The binder covered a mostly helical patch on the polymerase beta nucleotidyltransferase domain-containing protein from the Patescibacteria group. A leucine and a phenylalanine made one end of the patch hydrophobic, small residues lined its middle, and acidic side chains lay at the far end and on a nearby strand.

Target sequence: MGDLRSIIREAIPILKRYNIRKAALFGSVVRGDSTPASDVDMLIDPPPDFSLFDRAGLTVDLEETLHRPVDVVDYKSIKPLLRESILHYEYPFL

Starting minibinder, 68 residues: PSVLDLLSPKQIRVFKRWLLTGKISQRAFLRAKRTLSAGGGQEEFPEDVRNYSAESIEMLAEIYRSMQ

Computed backbone of the complex, before any changes:
Amino acid sequence: MGDLRSIIREAIPILKRYNIRKAALFGSVVRGDSTPASDVDMLIDPPPDFSLFDRAGLTVDLEETLHRPVDVVDYKSIKPLLRESILHYEYPFL
Amino acid sequence: PSVLDLLSPKQIRVFKRWLLTGKISQRAFLRAKRTLSAGGGQEEFPEDVRNYSAESIEMLAEIYRSMQ
């Protein structure tokens, strides 16, 4: 899917700048339900020293590059009730 | 200097969005702020924000106050 590949291509250098070694897309962009205006839902496994300031900076950088809202979720923060469904449809890319 | 002086306007808007949409629970964050004010520590924070530093909670408090 061109949208998926474009998102991944743009996201990888930004995630590496924040020392993120594991990431995936999930949600509508993976299911094919997205439009250019749809949020990009992303899972990350942040490094040990990843602060709330870093998370906000990452979000800003991703949104500026992708020109659409980005929702960044920590793998460890997935609510138990949603964990199975989110991880079943994740698209790992980093 | 204020913690807000360290943040860009875009970062501040992201935090406000997180508080308004519930990505950061206002209830959990405010409970954590109350815990710090009472002399308690991070180990007593609600689970949703237990991994937030005291500095992060104080920053969120400044942002929350600015939303009034």

The binder's first helix lay along the target from Leu52 to Glu64, while its third helix and loops gathered around target Leu52 and Phe53. Binder Lys10, Arg17 and Lys23 formed salt bridges with target Glu64, Glu63 and Asp71, respectively.

All structures and binding effects described here were computed, not measured. Each variant was made from the best design so far, called the template, and compared with it.

## Variant 1: Phe15Met

Phe15Met ranked better and became the template. Methionine lay against target Leu52 and Ala56, as phenylalanine had. Nearby, binder Gln11 gained packing and a backbone hydrogen bond with target Phe53, and binder Trp18 reached target Leu52. The slimmer, flexible side chain may have let its neighbours settle closer.

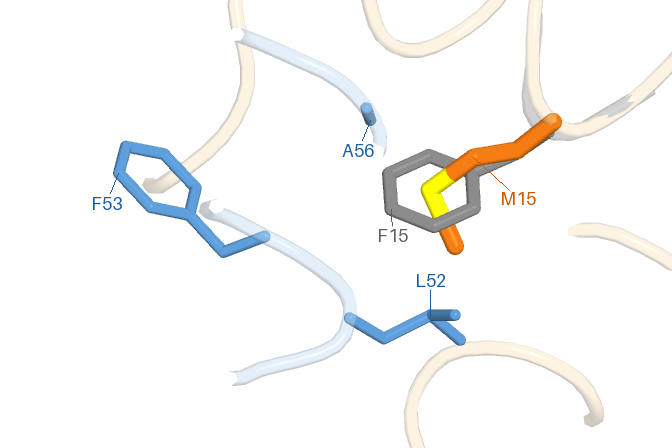
Phe15Met is shown with the old side chain in gray, the new one in orange, and target Leu52, Phe53 and Ala56 in blue. The close-ups each come from a single predicted structure, whose polar contacts are dashed; the text goes by what most predictions agree on, which may be fewer bonds.

## Variant 2: Lys23Gln/Leu60Ala

Lys23Gln/Leu60Ala was predicted to bind far more weakly. Neutral glutamine gave up the salt bridge to target Asp71, and alanine scarcely reached target Leu52, where leucine had rested. Either loss could have contributed.

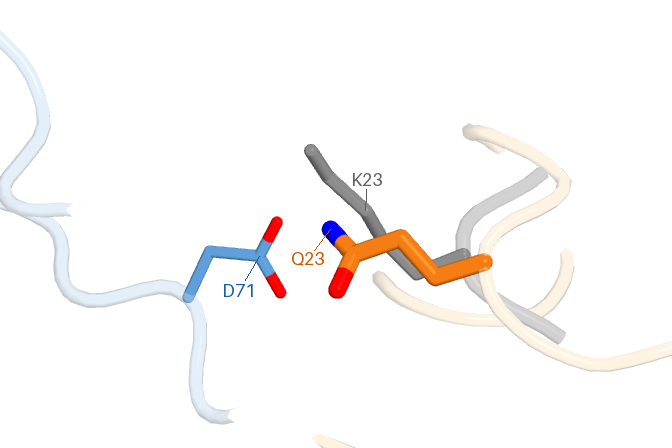
Lys23Gln is shown beside target Asp71.

## Variant 3: Leu6Val/Ser37Asp

Leu6Val/Ser37Asp ranked better, and both mutations were carried forward. Binder residue 6 only grazed target Phe53 before and after, and residue 37, in the second helix, made no lasting target contact in either form. The contacts did not explain the gain.

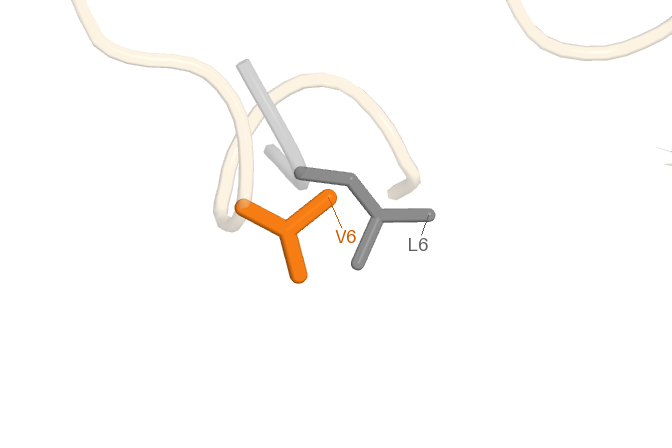
Leu6Val is shown with no target residue close enough to draw.

## Variant 4: Val14Thr

With Val14Thr, the design ranked far worse. Both side chains sat against target Thr59 from the binder's first helix. Threonine is about the size of valine but replaces a methyl with a hydroxyl, so the likely cost was a polar group in a spot suited to hydrophobic packing.

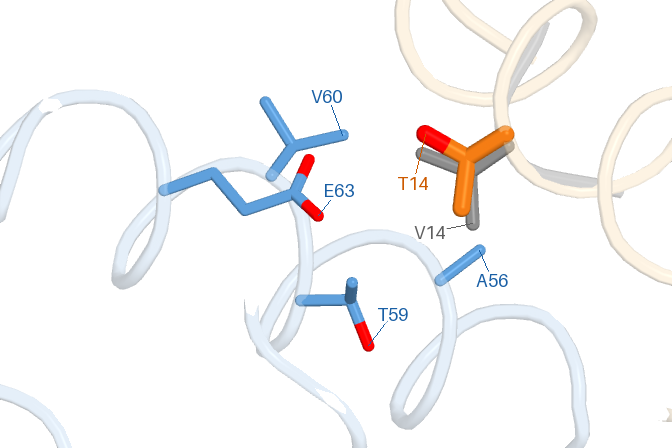
Val14Thr is shown among target Ala56, Thr59, Val60 and Glu63.

## Variant 5: Leu7Ala

Leu7Ala left the ranking essentially unchanged and was not kept. Even alanine reached target Phe53 from this loop position. Binder Ser56 lost target Leu52, while binder Val14, Glu47 and Asn51 picked up target Ala56, Pro80 and Ser77, respectively, perhaps compensating.

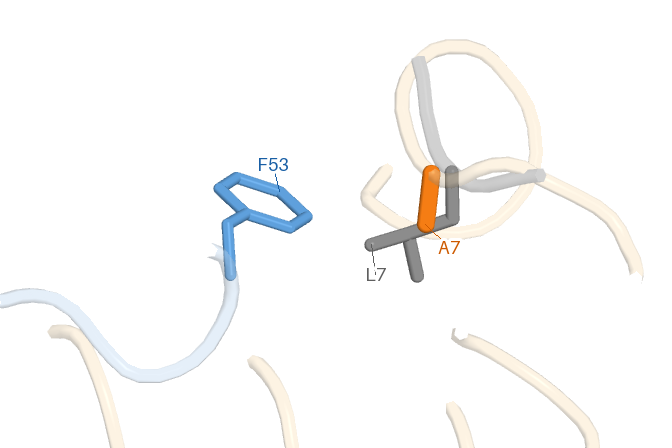
Leu7Ala is shown next to target Phe53.

## Variant 6: Lys23Thr

Lys23Thr was predicted to bind more weakly. The loop lysine had lain against target Asp71 and paired with its charge, whereas the short, neutral threonine only brushed target Arg55 and Asp71. This single mutation suggested that the salt bridge mattered.

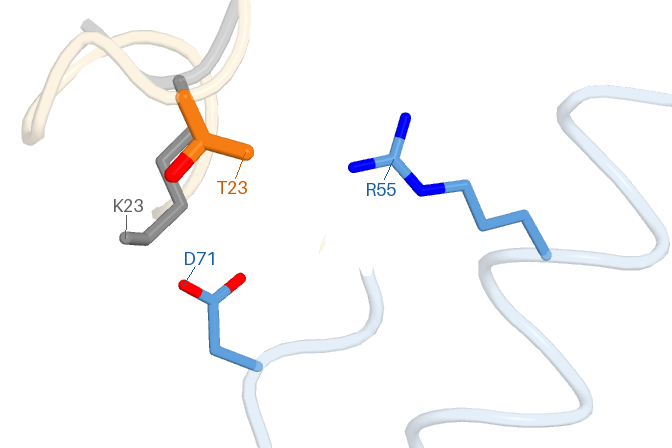
Lys23Thr is shown with target Arg55 and Asp71.

## Variant 7: Lys10Ile/Arg17Glu

Lys10Ile/Arg17Glu ranked far worse. The binder could not be placed reliably, leaving its new contacts unknown. Isoleucine removed the charge that had paired with target Glu64, and glutamate put an acid where arginine had met target Glu63, plausibly turning attraction into repulsion.

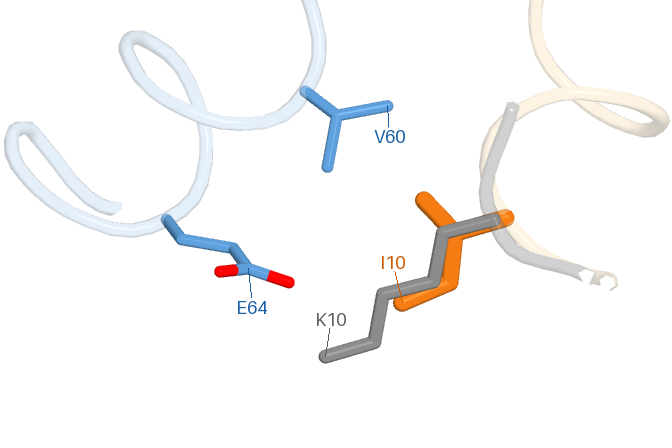
Lys10Ile is shown with target Val60 and Glu64.

## Variant 8: Arg17Gln/Asp48Leu

Much weaker binding was predicted for Arg17Gln/Asp48Leu. Glutamine lost the salt bridge to target Glu63, and leucine lost the one from a binder loop to target Lys79. Binder Trp18 also slipped off target Leu52. Binder Arg13 took over the pairing with target Glu63 and binder Val14 reached target Ala56, but these gains apparently fell short.

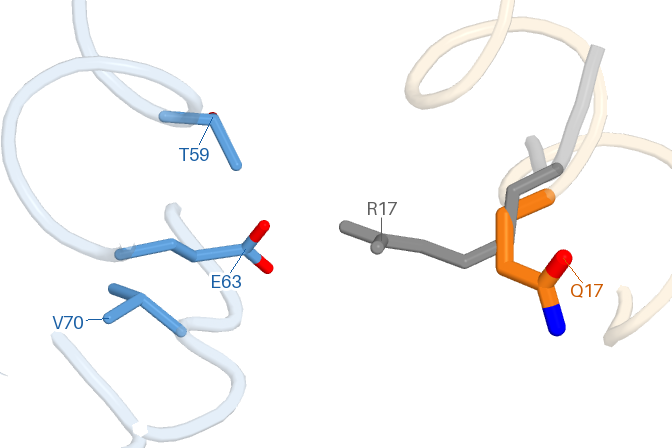
Arg17Gln is shown near target Thr59, Glu63 and Val70.

## Variant 9: Arg17Ala/Leu60Phe

Arg17Ala/Leu60Phe ranked far worse, with no dependable model of the complex. Alanine could not supply the charge facing target Glu63, and phenylalanine may have crowded target Leu52, where the binder's leucine had fitted. Their effects could not be separated.

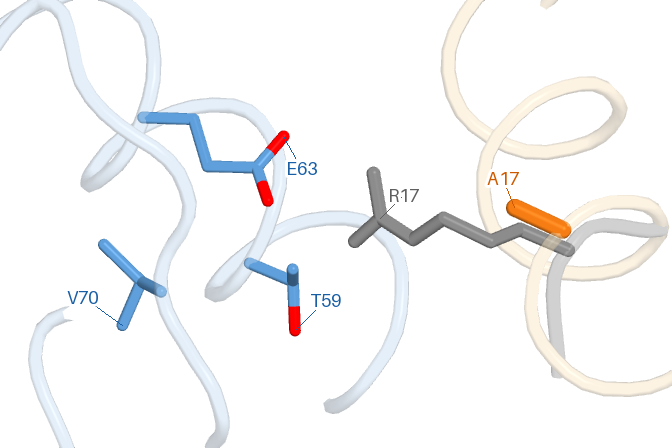
Arg17Ala is shown with target Thr59, Glu63 and Val70.

## Variant 10: Val6Phe/Trp18Phe

Val6Phe/Trp18Phe was predicted to bind much more weakly. Binder residue 6 lost its faint touch on target Phe53, while the smaller ring at 18 still met target Leu52, Arg55 and Ala56. Binder Val14 gained target Ala56, but binder Gln11 lost its hydrogen bond and binder Lys23 its packing against target Asp71. Tryptophan's bulk may have helped seat the helix, though neither mutation was tested alone.

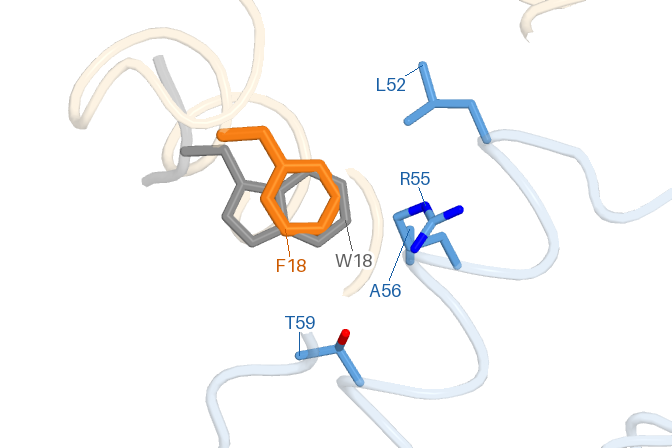
Trp18Phe is shown among target Leu52, Arg55, Ala56 and Thr59.

## Variant 11: Gln11Tyr/Val14Phe

The pair Gln11Tyr/Val14Phe ranked far worse, and its bound position was uncertain. In the template, binder Gln11 had hydrogen-bonded to the backbone of target Phe53 and lain over target Ala56 and Gly57, with binder Val14 against target Thr59. This close approach probably left little room for the added rings.

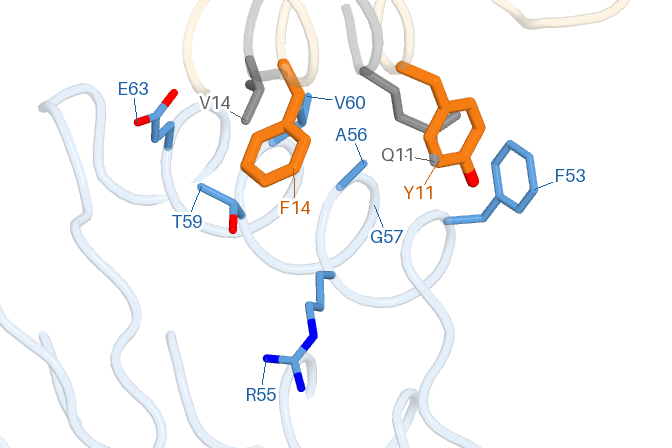
Gln11Tyr/Val14Phe is shown along target Phe53, Ala56, Gly57, Thr59 and Val60.

## Variant 12: Val14Leu/Asp48Asn

Val14Leu/Asp48Asn ranked worse. Leucine spread beyond target Thr59 onto Ala56 and Val60, and binder Val6 and Trp18 gained packing too. However, binder Gln11 lost its hold on target Phe53, and asparagine dropped the salt bridge to target Lys79. The extra packing seemingly did not repay these losses.

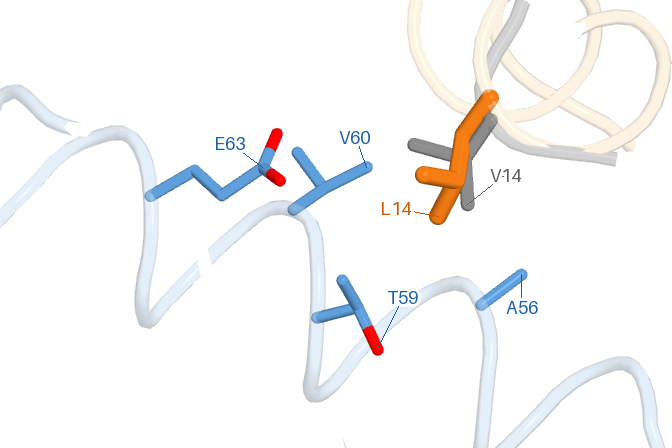
Val14Leu is shown among target Ala56, Thr59, Val60 and Glu63.

## Variant 13: Leu7Tyr/Asp48Trp

Predicted binding fell sharply with Leu7Tyr/Asp48Trp. Tyrosine kept leucine's contact with target Phe53, while tryptophan lost the salt bridge to target Lys79 and found no stable replacement. The missing charge or the added bulk in the loops could have been responsible.

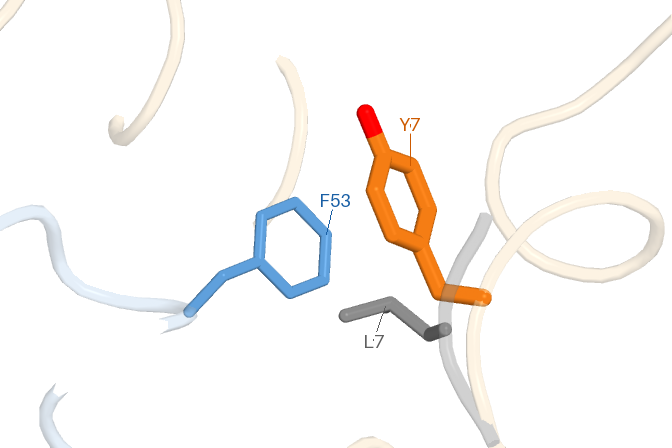
Leu7Tyr is shown beside target Phe53.

## Variant 14: Gln11Phe/Ile24Tyr

Gln11Phe/Ile24Tyr ranked far worse and gave no trustworthy bound structure. Phenylalanine could not make glutamine's hydrogen bond to the backbone of target Phe53, which may explain part of the drop. Tyrosine also enlarged a loop residue that had only skimmed target Leu52.

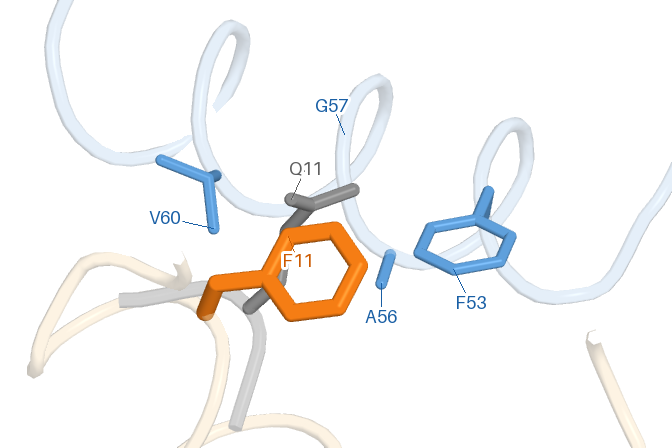
Gln11Phe is shown with target Phe53, Ala56, Gly57 and Val60.

## Variant 15: Val6Lys/Ser56Glu

Val6Lys/Ser56Glu ranked about level with the template and was not adopted. Lysine made fuller contact with target Phe53 than valine had, and glutamate kept serine's packing against target Leu52 while adding a hydrogen bond to its backbone. Binder Gln11 stopped packing against target Phe53, possibly offsetting the gains.

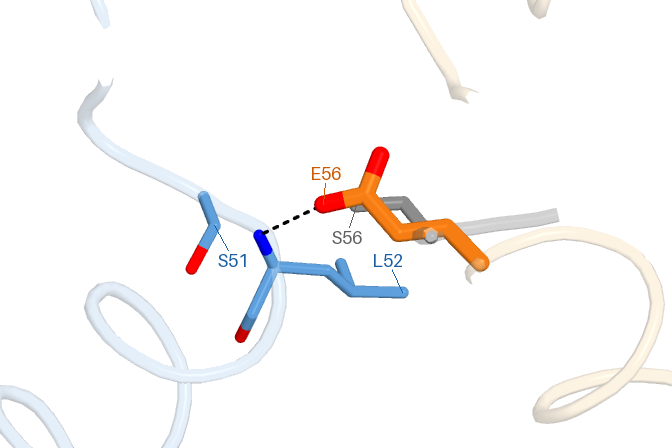
Ser56Glu is shown next to target Ser51 and Leu52.

## Variant 16: Arg17His

Weaker binding was predicted for Arg17His. Histidine, shorter and mostly neutral, lost the salt bridge to target Glu63 and made no persistent contact. As the only isolated mutation at this position, it gave the clearest support for a long, positive side chain there.

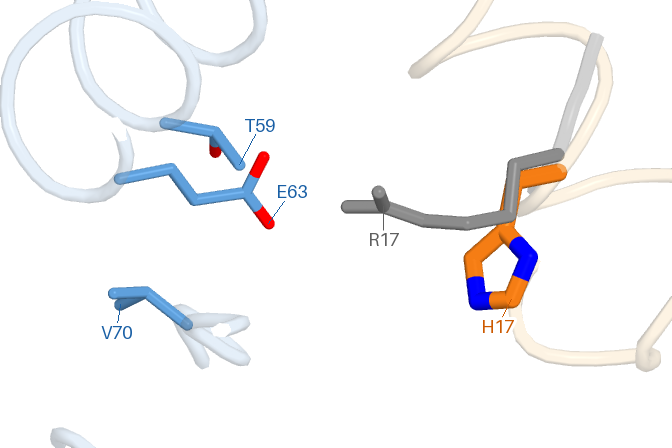
Arg17His is shown near target Thr59, Glu63 and Val70.

## Variant 17: Phe29Val/Met59Ala

Phe29Val/Met59Ala was predicted to bind more tightly and became the template. Binder residue 29, in the second helix, had no lasting target contact before or after. In the third helix, alanine rested against target Phe53, which methionine had hardly touched. Binder Val6 also closed on that ring, and binder Met15 moved to it from target Leu52, while binder Gln11 ceased packing against it. Binder Val14 gained target Ala56. Less bulk at 59 may have allowed a snugger fit, but the credit could not be divided between the mutations.

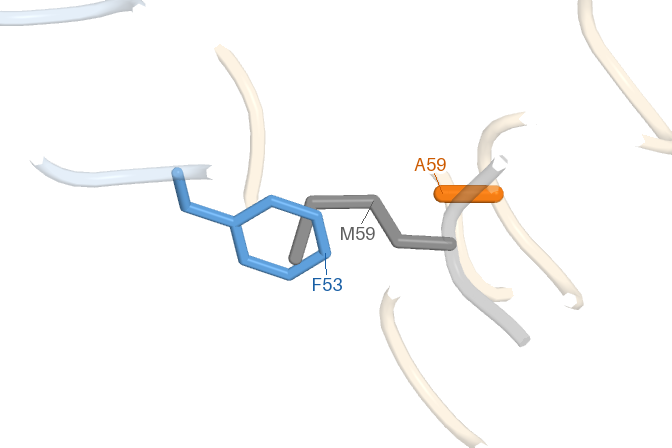
Met59Ala is shown beside target Phe53.

## The best design

Variant 17 was the best overall, carrying Leu6Val/Phe15Met/Phe29Val/Ser37Asp/Met59Ala. It ranked far better than the start, and its interface was predicted with confidence.

Final sequence: PSVLDVLSPKQIRVMKRWLLTGKISQRAVLRAKRTLDAGGGQEEFPEDVRNYSAESIEALAEIYRSMQ

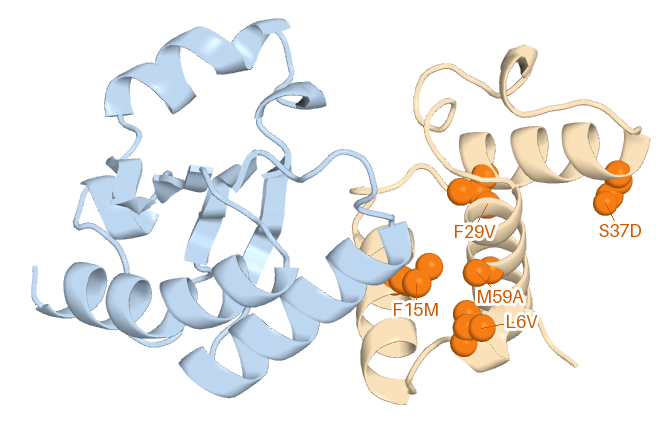
The final complex is shown with the target in pale blue, the binder in pale orange, and side chains that differ from the start as orange spheres.

## What this target wants

At the hydrophobic end, the predictions favored surrounding target Leu52 and Phe53 without excess bulk. Binder position 15 did better with methionine than phenylalanine. Binder Trp18, Ala59 and Leu60 also seemed to suit this end, although that evidence came from paired mutations. Binder positions 6, 7 and 56 tolerated some change.

Along the middle of the target helix, the predictions favored binder Gln11, with its hydrogen bond to the backbone of target Phe53, and the compact, nonpolar Val14. At the acidic edge, they favored long, positive side chains: binder Arg17 for target Glu63, binder Lys23 for target Asp71 and, less certainly, binder Lys10 for target Glu64. Every variant replacing binder Asp48 also ranked worse, but each carried another mutation, and its salt bridge was not part of the final interface.

The predictions argued against removing those positive charges or putting a polar group at binder position 14. They also counselled caution with new aromatic residues at the interface, since every variant introducing phenylalanine, tyrosine or tryptophan ranked far worse, though none of those mutations was tested alone.